# Fitting a Helical Minibinder to an Actinomycete Carrier Domain

A phenylalanine, set on a helix among acidic side chains, was the landmark of this site. The target was a carrier domain-containing protein from Actinomycetes, and the binder was an 88-residue minibinder. Every structure and every shift in binding came from computation, with nothing measured.

Target sequence: MSIEAKSADSDVRARVRSIILQVAPNPGGVQEGRTLLVEHLEYHSLALLELGFALEDEFDLPPLDQAQVQHITTVEEIEDLVLGLIEQNAAKDAAESRD

Starting binder: HSGESSEERRRLRRERRELLDQLTDYGIRYYQEGAGARKGGKGAKEEILRELVEPPEVREILRHLILPPDDFIDSMLVIIDRMEKAAQ

Here is the predicted structure of the unmutated complex.
Amino acid sequence: MSIEAKSADSDVRARVRSIILQVAPNPGGVQEGRTLLVEHLEYHSLALLELGFALEDEFDLPPLDQAQVQHITTVEEIEDLVLGLIEQNAAKDAAESRD
Amino acid sequence: HSGESSEERRRLRRERRELLDQLTDYGIRYYQEGAGARKGGKGAKEEILRELVEPPEVREILRHLILPPDDFIDSMLVIIDRMEKAAQ
């Protein structure tokens, strides 16, 4: 049932968004449409590192590296990154179990 | 190795987060002490914050966190500006 898979993704996105706003220097800058991390939420480099650590801890992600994040500017792009990394993590765990 | 469990990964994350907190606290304290010592200095904020990255031990922490020194300085400028406005 693909509806359950989309609901799980939506739950992850909501959790990611919550953490982004929790770490954000200016959470009141959120937009109805596209929210920019720097321009709207006023993220600076220290806040971005804190966000990365919080997401890694919440979702048990591998360390985020520069190549994965260098083009990210919006809240939705962070959500997409985290969903992709959760998927990679699940695939890695499945492969280790079958060995 | 299999000895690097999810507990070890969580420990490493905590250590990095603690280093980041310590670095931020250092920046705030260094600025507050420097601002008090530099009476009459104009534009002193930027000059004080550039000094943050001179100690080798600070540079080592920045390298470990993969945080360029200029980015750290820029972040501290933002943080200090917000603190000063909140105190008005």

The binder's first helix lay across the target's Phe53 and its acidic neighbours, while the fourth met the target's His44, Ser45 and Leu46. Each variant was compared with the parent sequence, the best design so far, and its edits were kept only if predicted binding improved. Residues below are the binder's unless marked as the target's.

## 1. p.Arg17Phe + p.Leu65Ala + p.Ile79Phe

Arg17 (helix 1) and Leu65 (helix 3) lay against target Phe53, with Arg17 also pairing with target Asp57. Ile79 (helix 4) touched target His44. In terms of binding, these edits presumably made the binder far inferior to the parent sequence. No reliable complex emerged. Losing a charge pair while reshaping two packing sites may have been too disruptive.

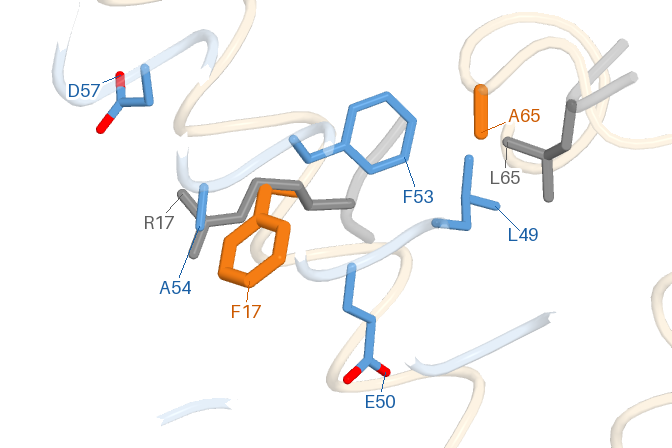
The p.Arg17Phe and p.Leu65Ala edits near target Glu50, Phe53 and Asp57, with old side chains gray, new ones orange and target residues blue. Throughout, dashed lines are the polar contacts of just the one model drawn; some don't hold up in repeat predictions, and the text doesn't count them.

## 2. p.Arg16Gly + p.Phe72Met + p.Ile79Met

Arg16, in helix 1, touched target Phe53 and formed a salt bridge with target Glu56. In helix 4, Phe72 met target Leu46 and Ile79 met target His44. The predicted verdict was a probable severe impairment. The binder's placement became uncertain. Glycine removes the side chain and tends to loosen a helix, though the methionines could also have contributed.

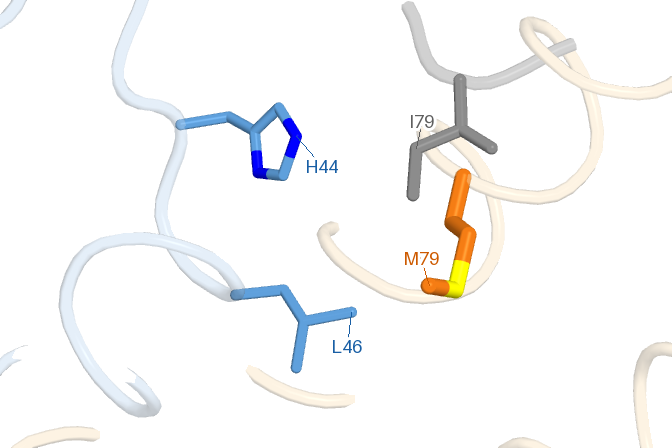
The p.Ile79Met edit beside target His44 and Leu46.

## 3. p.Ser75Gly

Ser75, in helix 4, nestled against target His44 and Leu46, hydrogen bonding to that histidine and to the backbone of target Ser45 and Leu46. Predicted affinity for this variant went down. Gly75 only grazed those residues. The Asp71 backbone gained a hydrogen bond to target Ser45, and Met76 reached target Leu46, but these apparently could not replace a small hydroxyl suited to the start of the target's helix.

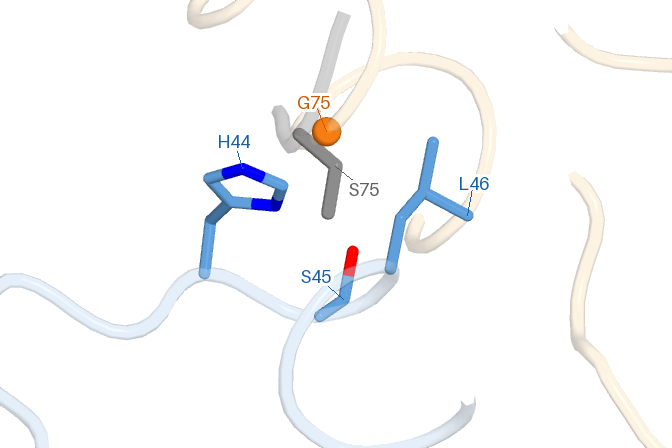
The p.Ser75Gly edit beside target His44, Ser45 and Leu46.

## 4. p.Arg13Gln + p.Asp71Tyr + p.Phe72Gln

Arg13, in helix 1, rested on target Glu56 and Asp57, paired with target Asp60 and hydrogen bonded to the backbone of target Leu61. Asp71 brushed target Ser45, and Phe72 covered target Leu46. For this binder, the combination was predicted to hinder binding greatly. No dependable binding mode remained, perhaps because the glutamines removed both a positive charge and a hydrophobic contact.

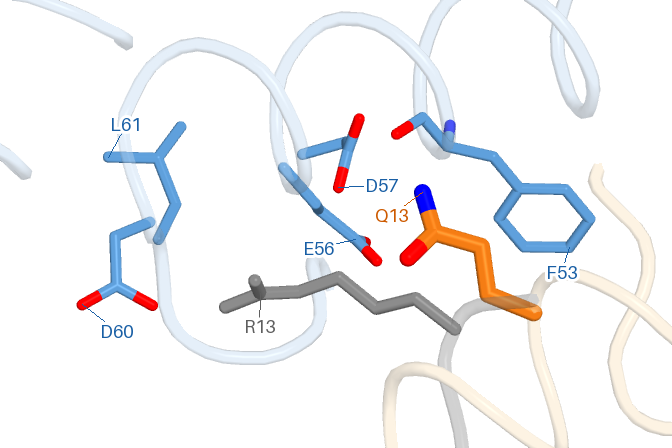
The p.Arg13Gln edit, overlaid on the parent's pose, near target Glu56, Asp57, Asp60 and Leu61.

## 5. p.Arg9Leu + p.Arg17Met + p.Leu20Tyr

Along helix 1, Arg9 paired with target Asp60, and Arg17 with target Asp57 while touching target Phe53. Leu20 sat among target Leu49, Glu50 and Phe53. The predicted binding outcome, relative to the parent sequence, was a large loss. The complex could not be modelled with confidence. Two positive charges had gone, and tyrosine may have crowded the leucine's niche.

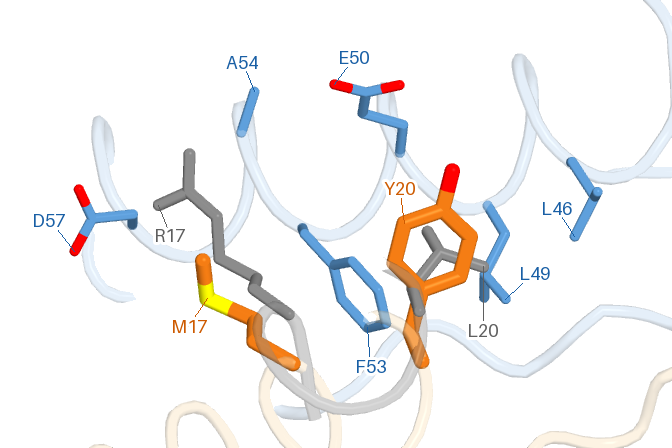
The p.Leu20Tyr and p.Arg17Met edits near target Leu49, Glu50, Phe53 and Asp57.

## 6. p.Arg13Leu + p.Arg16Asp + p.Leu20Val

Arg13 and Arg16 formed salt bridges with target Asp60 and Glu56 respectively, and Leu20 lay between target Leu49 and Phe53. These edits presumably left the binder far inferior to the parent sequence at binding. Its position on the target was unresolved. Aspartate would likely repel the acidic surface, while leucine offered no charge and valine less reach.

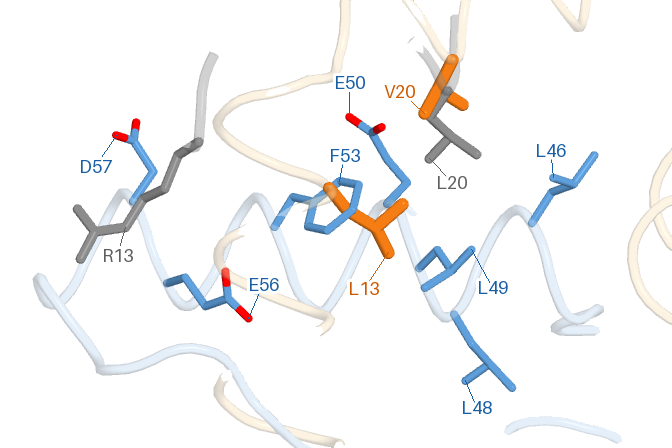
The p.Arg13Leu and p.Leu20Val edits, overlaid on the parent's pose, near target Leu49, Phe53, Glu56 and Asp57.

## 7. p.Arg13Lys + p.Leu67Tyr + p.Ser75Gln

Arg13 engaged target Asp60 and the Leu61 backbone, Leu67 reached from a loop to target Leu49, and Ser75 bonded to the target's His44 to Leu46 stretch. The forecast was a probable heavy impairment of binding. No convincing arrangement was found. Lysine keeps the charge but lacks arginine's spread of hydrogen bond donors, and either larger replacement might have clashed.

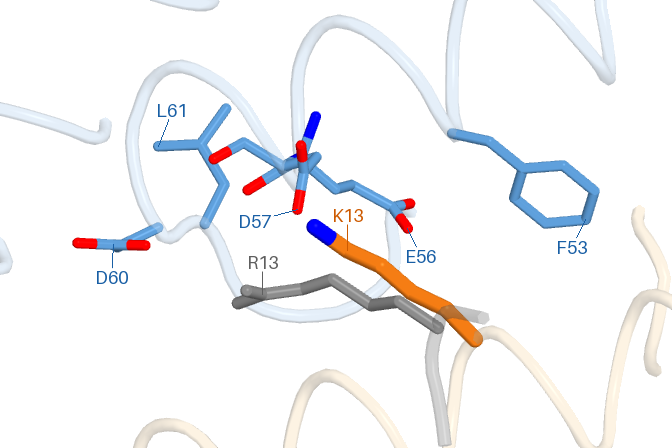
The p.Arg13Lys edit near target Glu56, Asp57, Asp60 and Leu61.

## 8. p.Leu67Tyr + p.Ser75Asn + p.Arg82Glu

Leu67 touched target Leu49, and Ser75 bonded to target His44 and the adjoining backbone. Arg82, in helix 4, lay on target Pro25, hydrogen bonded to its backbone and paired with target Glu42. Predicted affinity fell steeply. The model gave no trustworthy complex. Placing glutamate opposite a glutamate was one plausible cause.

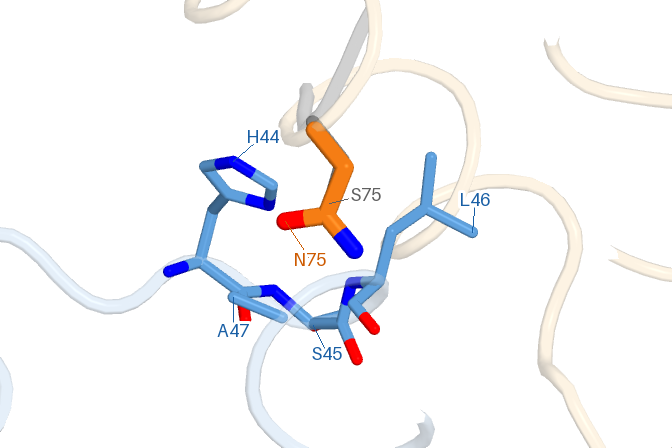
The p.Ser75Asn edit, overlaid on the parent's pose, beside target His44, Ser45 and Leu46.

## 9. p.Arg82Met

Arg82 linked target Pro25 and Glu42 at the edge of the site. For this binder, the edit was expected to hinder binding. Met82 made no lasting contact with the target. Methionine is long and flexible but supplies neither a charge nor a hydrogen bond donor, suggesting that arginine's polar tip held this contact together.

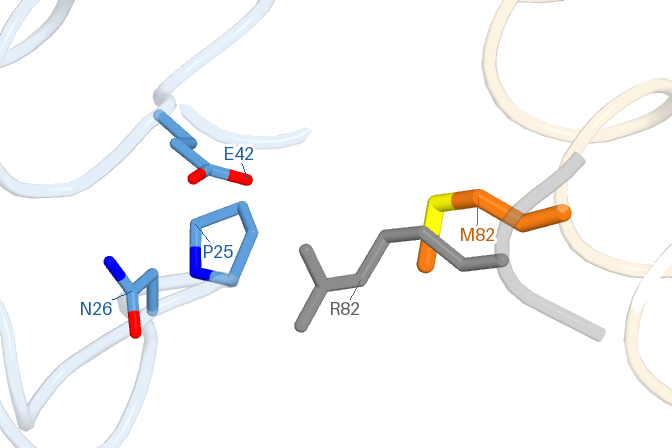
The p.Arg82Met edit near target Pro25, Asn26 and Glu42.

## 10. p.Arg17Lys + p.Leu67Val + p.Ser75Met

Arg17 contacted target Phe53 and Asp57, Leu67 met target Leu49, and Ser75 sat close against target His44 and Leu46. Compared with the parent sequence, the computed outcome was a major loss. The binder found no well-defined placement. Methionine may have been too bulky and nonpolar for the serine's spot, although its effect was not isolated.

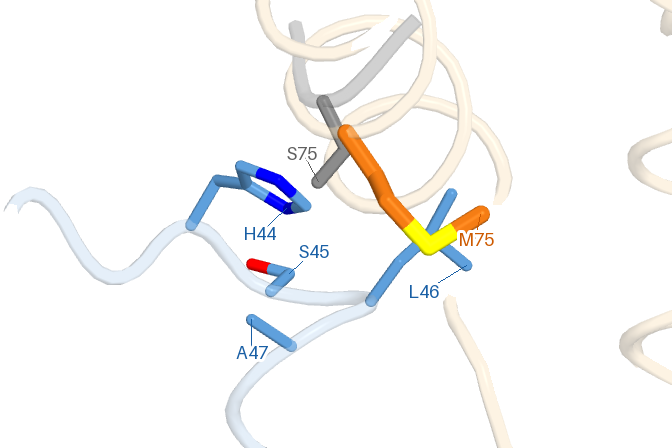
The p.Ser75Met edit, overlaid on the parent's pose, beside target His44, Ser45 and Leu46.

## 11. p.Ile79Met

Ile79 leaned on target His44. In terms of binding, this edit presumably made the binder inferior to the parent sequence. Met79 still touched the histidine, but Leu67 lost its contact with target Leu49. The compact, branched isoleucine may have seated the binder better, though the contacts gave only a partial explanation.

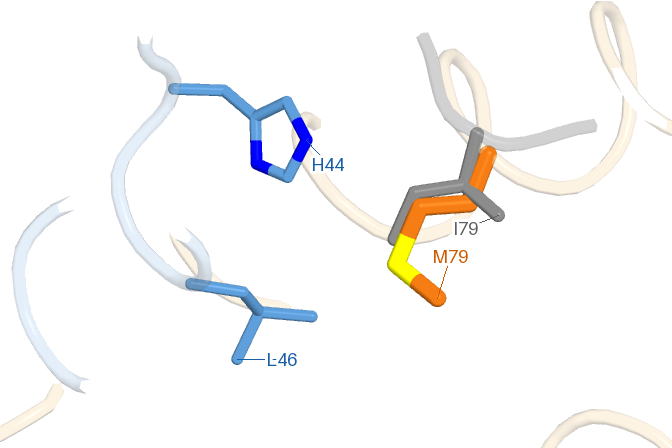
The p.Ile79Met edit beside target His44 and Leu46.

## 12. p.Thr24Val + p.Leu67Ser + p.Arg82Leu

Thr24, in helix 1, skimmed target Leu46. Leu67 rested on target Leu49, and Arg82 held target Pro25 and Glu42. The prediction read as a probable strong impairment. No credible complex formed in the model. Leucine, like methionine, could not make the polar bonds of Arg82, and serine probably gave up hydrophobic packing.

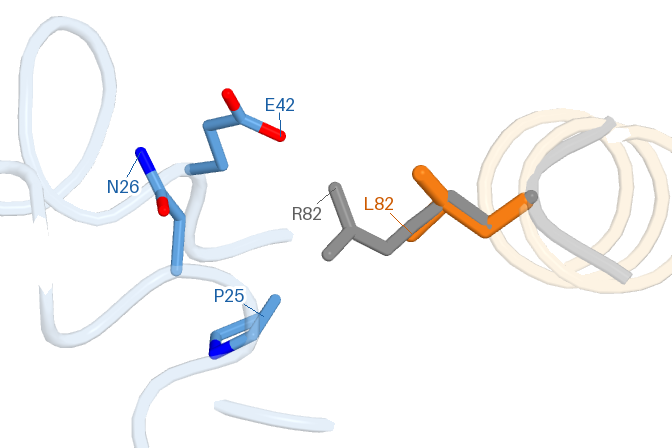
The p.Arg82Leu edit, overlaid on the parent's pose, near target Pro25, Asn26 and Glu42.

## 13. p.Arg13Phe

Arg13 sat amid target Glu56, Asp57 and Asp60 and bonded to the backbone of target Leu61. Predicted affinity dropped sharply. This lone edit was enough to leave the binding mode undefined. An uncharged ring presumably could not satisfy the surrounding oxygen atoms, consistent with the large predicted losses in every other variant that replaced Arg13.

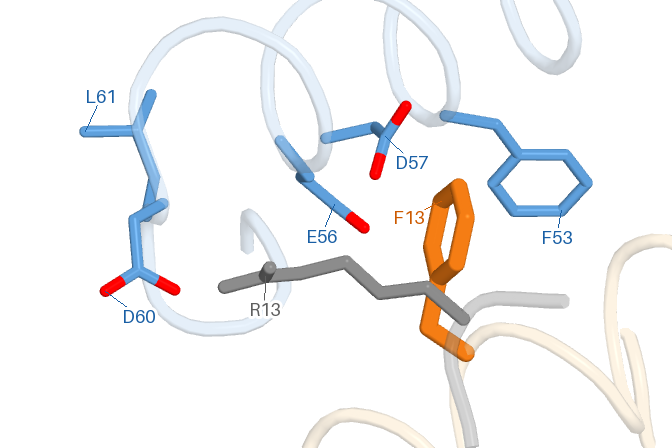
The p.Arg13Phe edit near target Phe53, Glu56, Asp57 and Asp60.

## 14. p.Arg9Trp + p.Thr24Ile + p.Leu52Ile

Arg9 paired with target Asp60, Thr24 only grazed target Leu46, and Leu52, in helix 2, had no persistent target contact. Together these edits were predicted to help binding, and the variant became the parent sequence. Trp9 lay on target Pro62 and Pro63, Ile24 packed against target Leu46, and Ile52 still made no lasting contact. Arg13 also gained packing with target Phe53 and a salt bridge to target Glu56. Added hydrophobic contact was a plausible reason, but no single edit could take the credit.

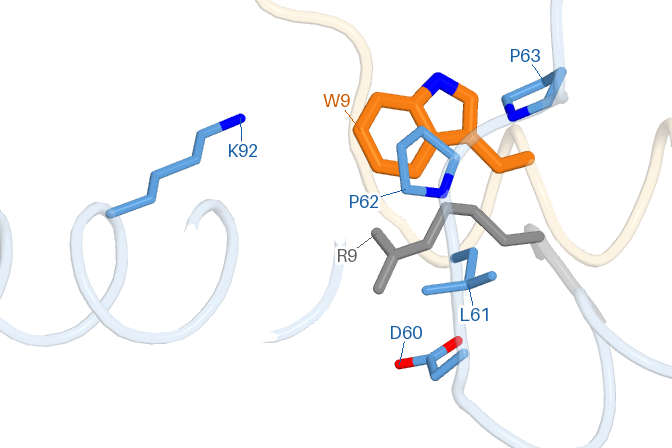
The p.Arg9Trp edit near target Asp60, Pro62 and Pro63.

## 15. p.Val78Ala

Val78, in helix 4, pressed on target His44. Against the parent sequence, the predicted outcome was a gain, so the edit was carried forward. Ala78 scarcely reached the histidine, and the contacts therefore did not explain the result. Alanine's greater preference for helices, or relief of crowding, might have contributed.

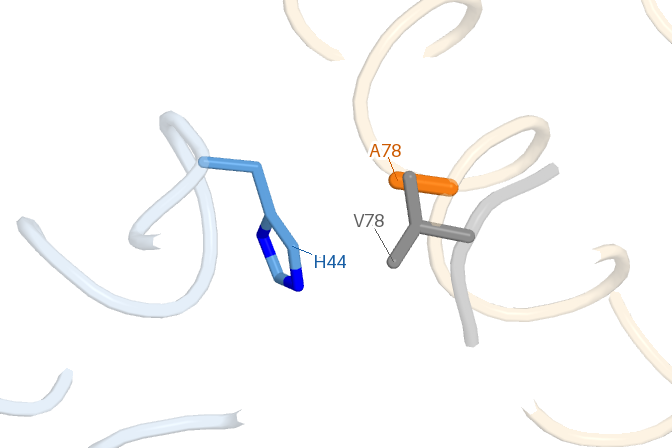
The p.Val78Ala edit beside target His44.

## 16. p.Trp9Val

Trp9 covered target Pro62 and Pro63. In binding terms, this edit presumably left the binder on par with the parent sequence, which was retained. Val9 had no stable target contact. Arg10 lost a salt bridge to target Asp60, and Arg13 gained one while losing its packing on target Phe53 and Glu56. Arg16 paired with target Glu56, and Leu65 met target Phe53. These exchanges may have balanced out, and the tryptophan appeared dispensable.

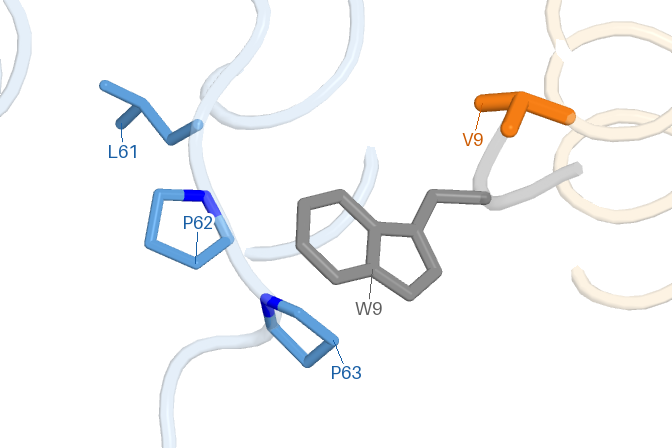
The p.Trp9Val edit near target Leu61, Pro62 and Pro63.

## 17. p.Phe72Ile

Phe72 lay against target Leu46. The computed verdict was a probable impairment. Ile72 still touched that leucine, so the contact pattern did not account for the decline. The broad phenyl ring may have covered it better or given the binder's own fold more support.

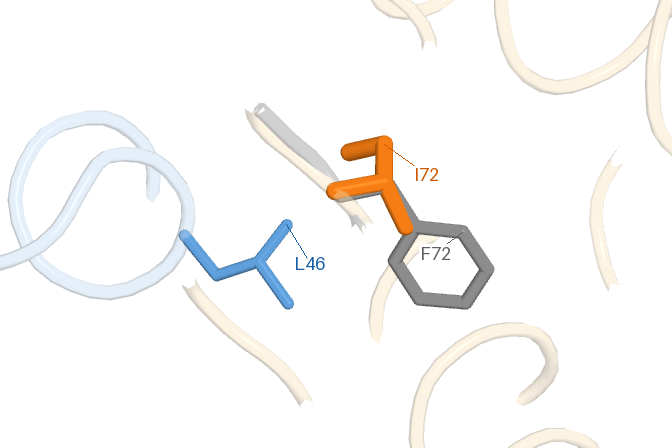
The p.Phe72Ile edit beside target Leu46.

## 18. p.Arg10Glu + p.Asp71Pro + p.Phe72Tyr

Arg10, in helix 1, paired with target Asp60. Asp71 touched and hydrogen bonded to target Ser45, and Phe72 met target Leu46. Predicted affinity went far down, and no reliable placement survived. Charge reversal, a proline unable to make the hydrogen bond and a hydroxyl in a hydrophobic contact were all possible causes.

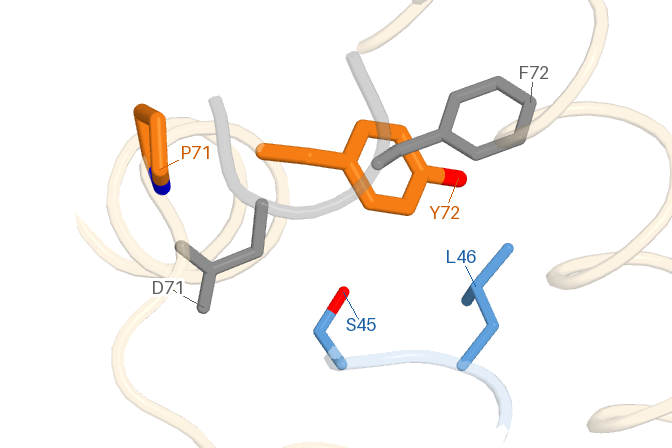
The p.Phe72Tyr and p.Asp71Pro edits beside target Ser45 and Leu46.

## What the predictions favored

The best design was variant 15, carrying p.Arg9Trp + p.Thr24Ile + p.Leu52Ile + p.Val78Ala. It was predicted to bind far better than the starting binder, with a confidently modelled interface.

Final binder: HSGESSEEWRRLRRERRELLDQLIDYGIRYYQEGAGARKGGKGAKEEILREIVEPPEVREILRHLILPPDDFIDSMLAIIDRMEKAAQ

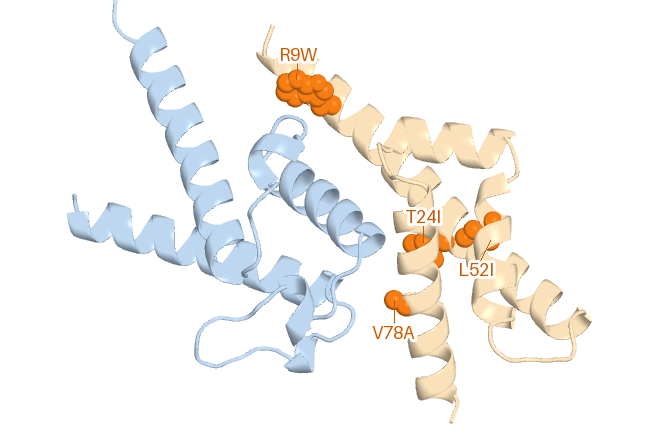
The whole final complex, with the target pale blue, the binder pale orange and side chains that differ from the start as orange spheres.

The predictions favored arginines along helix 1, facing the target's acidic patch. Arg13 had the clearest support, ending up against target Phe53 and paired with target Glu56 and Asp57. Arg10 paired with target Asp60 and Arg17 with target Glu50, while Arg16 and Arg17 also touched target Phe53. Those three were changed only in combination, so their individual worth remained uncertain.

Hydrophobic side chains suited target Leu46, which was covered by Leu20, Ile24 and Phe72, with phenylalanine preferred over isoleucine at 72. Along helix 4, the models favored a small hydrogen-bonding serine at 75, alanine over valine at 78, isoleucine over methionine at 79, and arginine at 82 to reach target Pro25 and Glu42. Position 9 accepted tryptophan or valine about equally.

The predictions argued against removing the charge at 13 or 82 and against trimming Ser75 to glycine. More tentatively, since the evidence came from combined edits, they disfavored larger side chains at 75 and new acidic residues facing the target's carboxylates.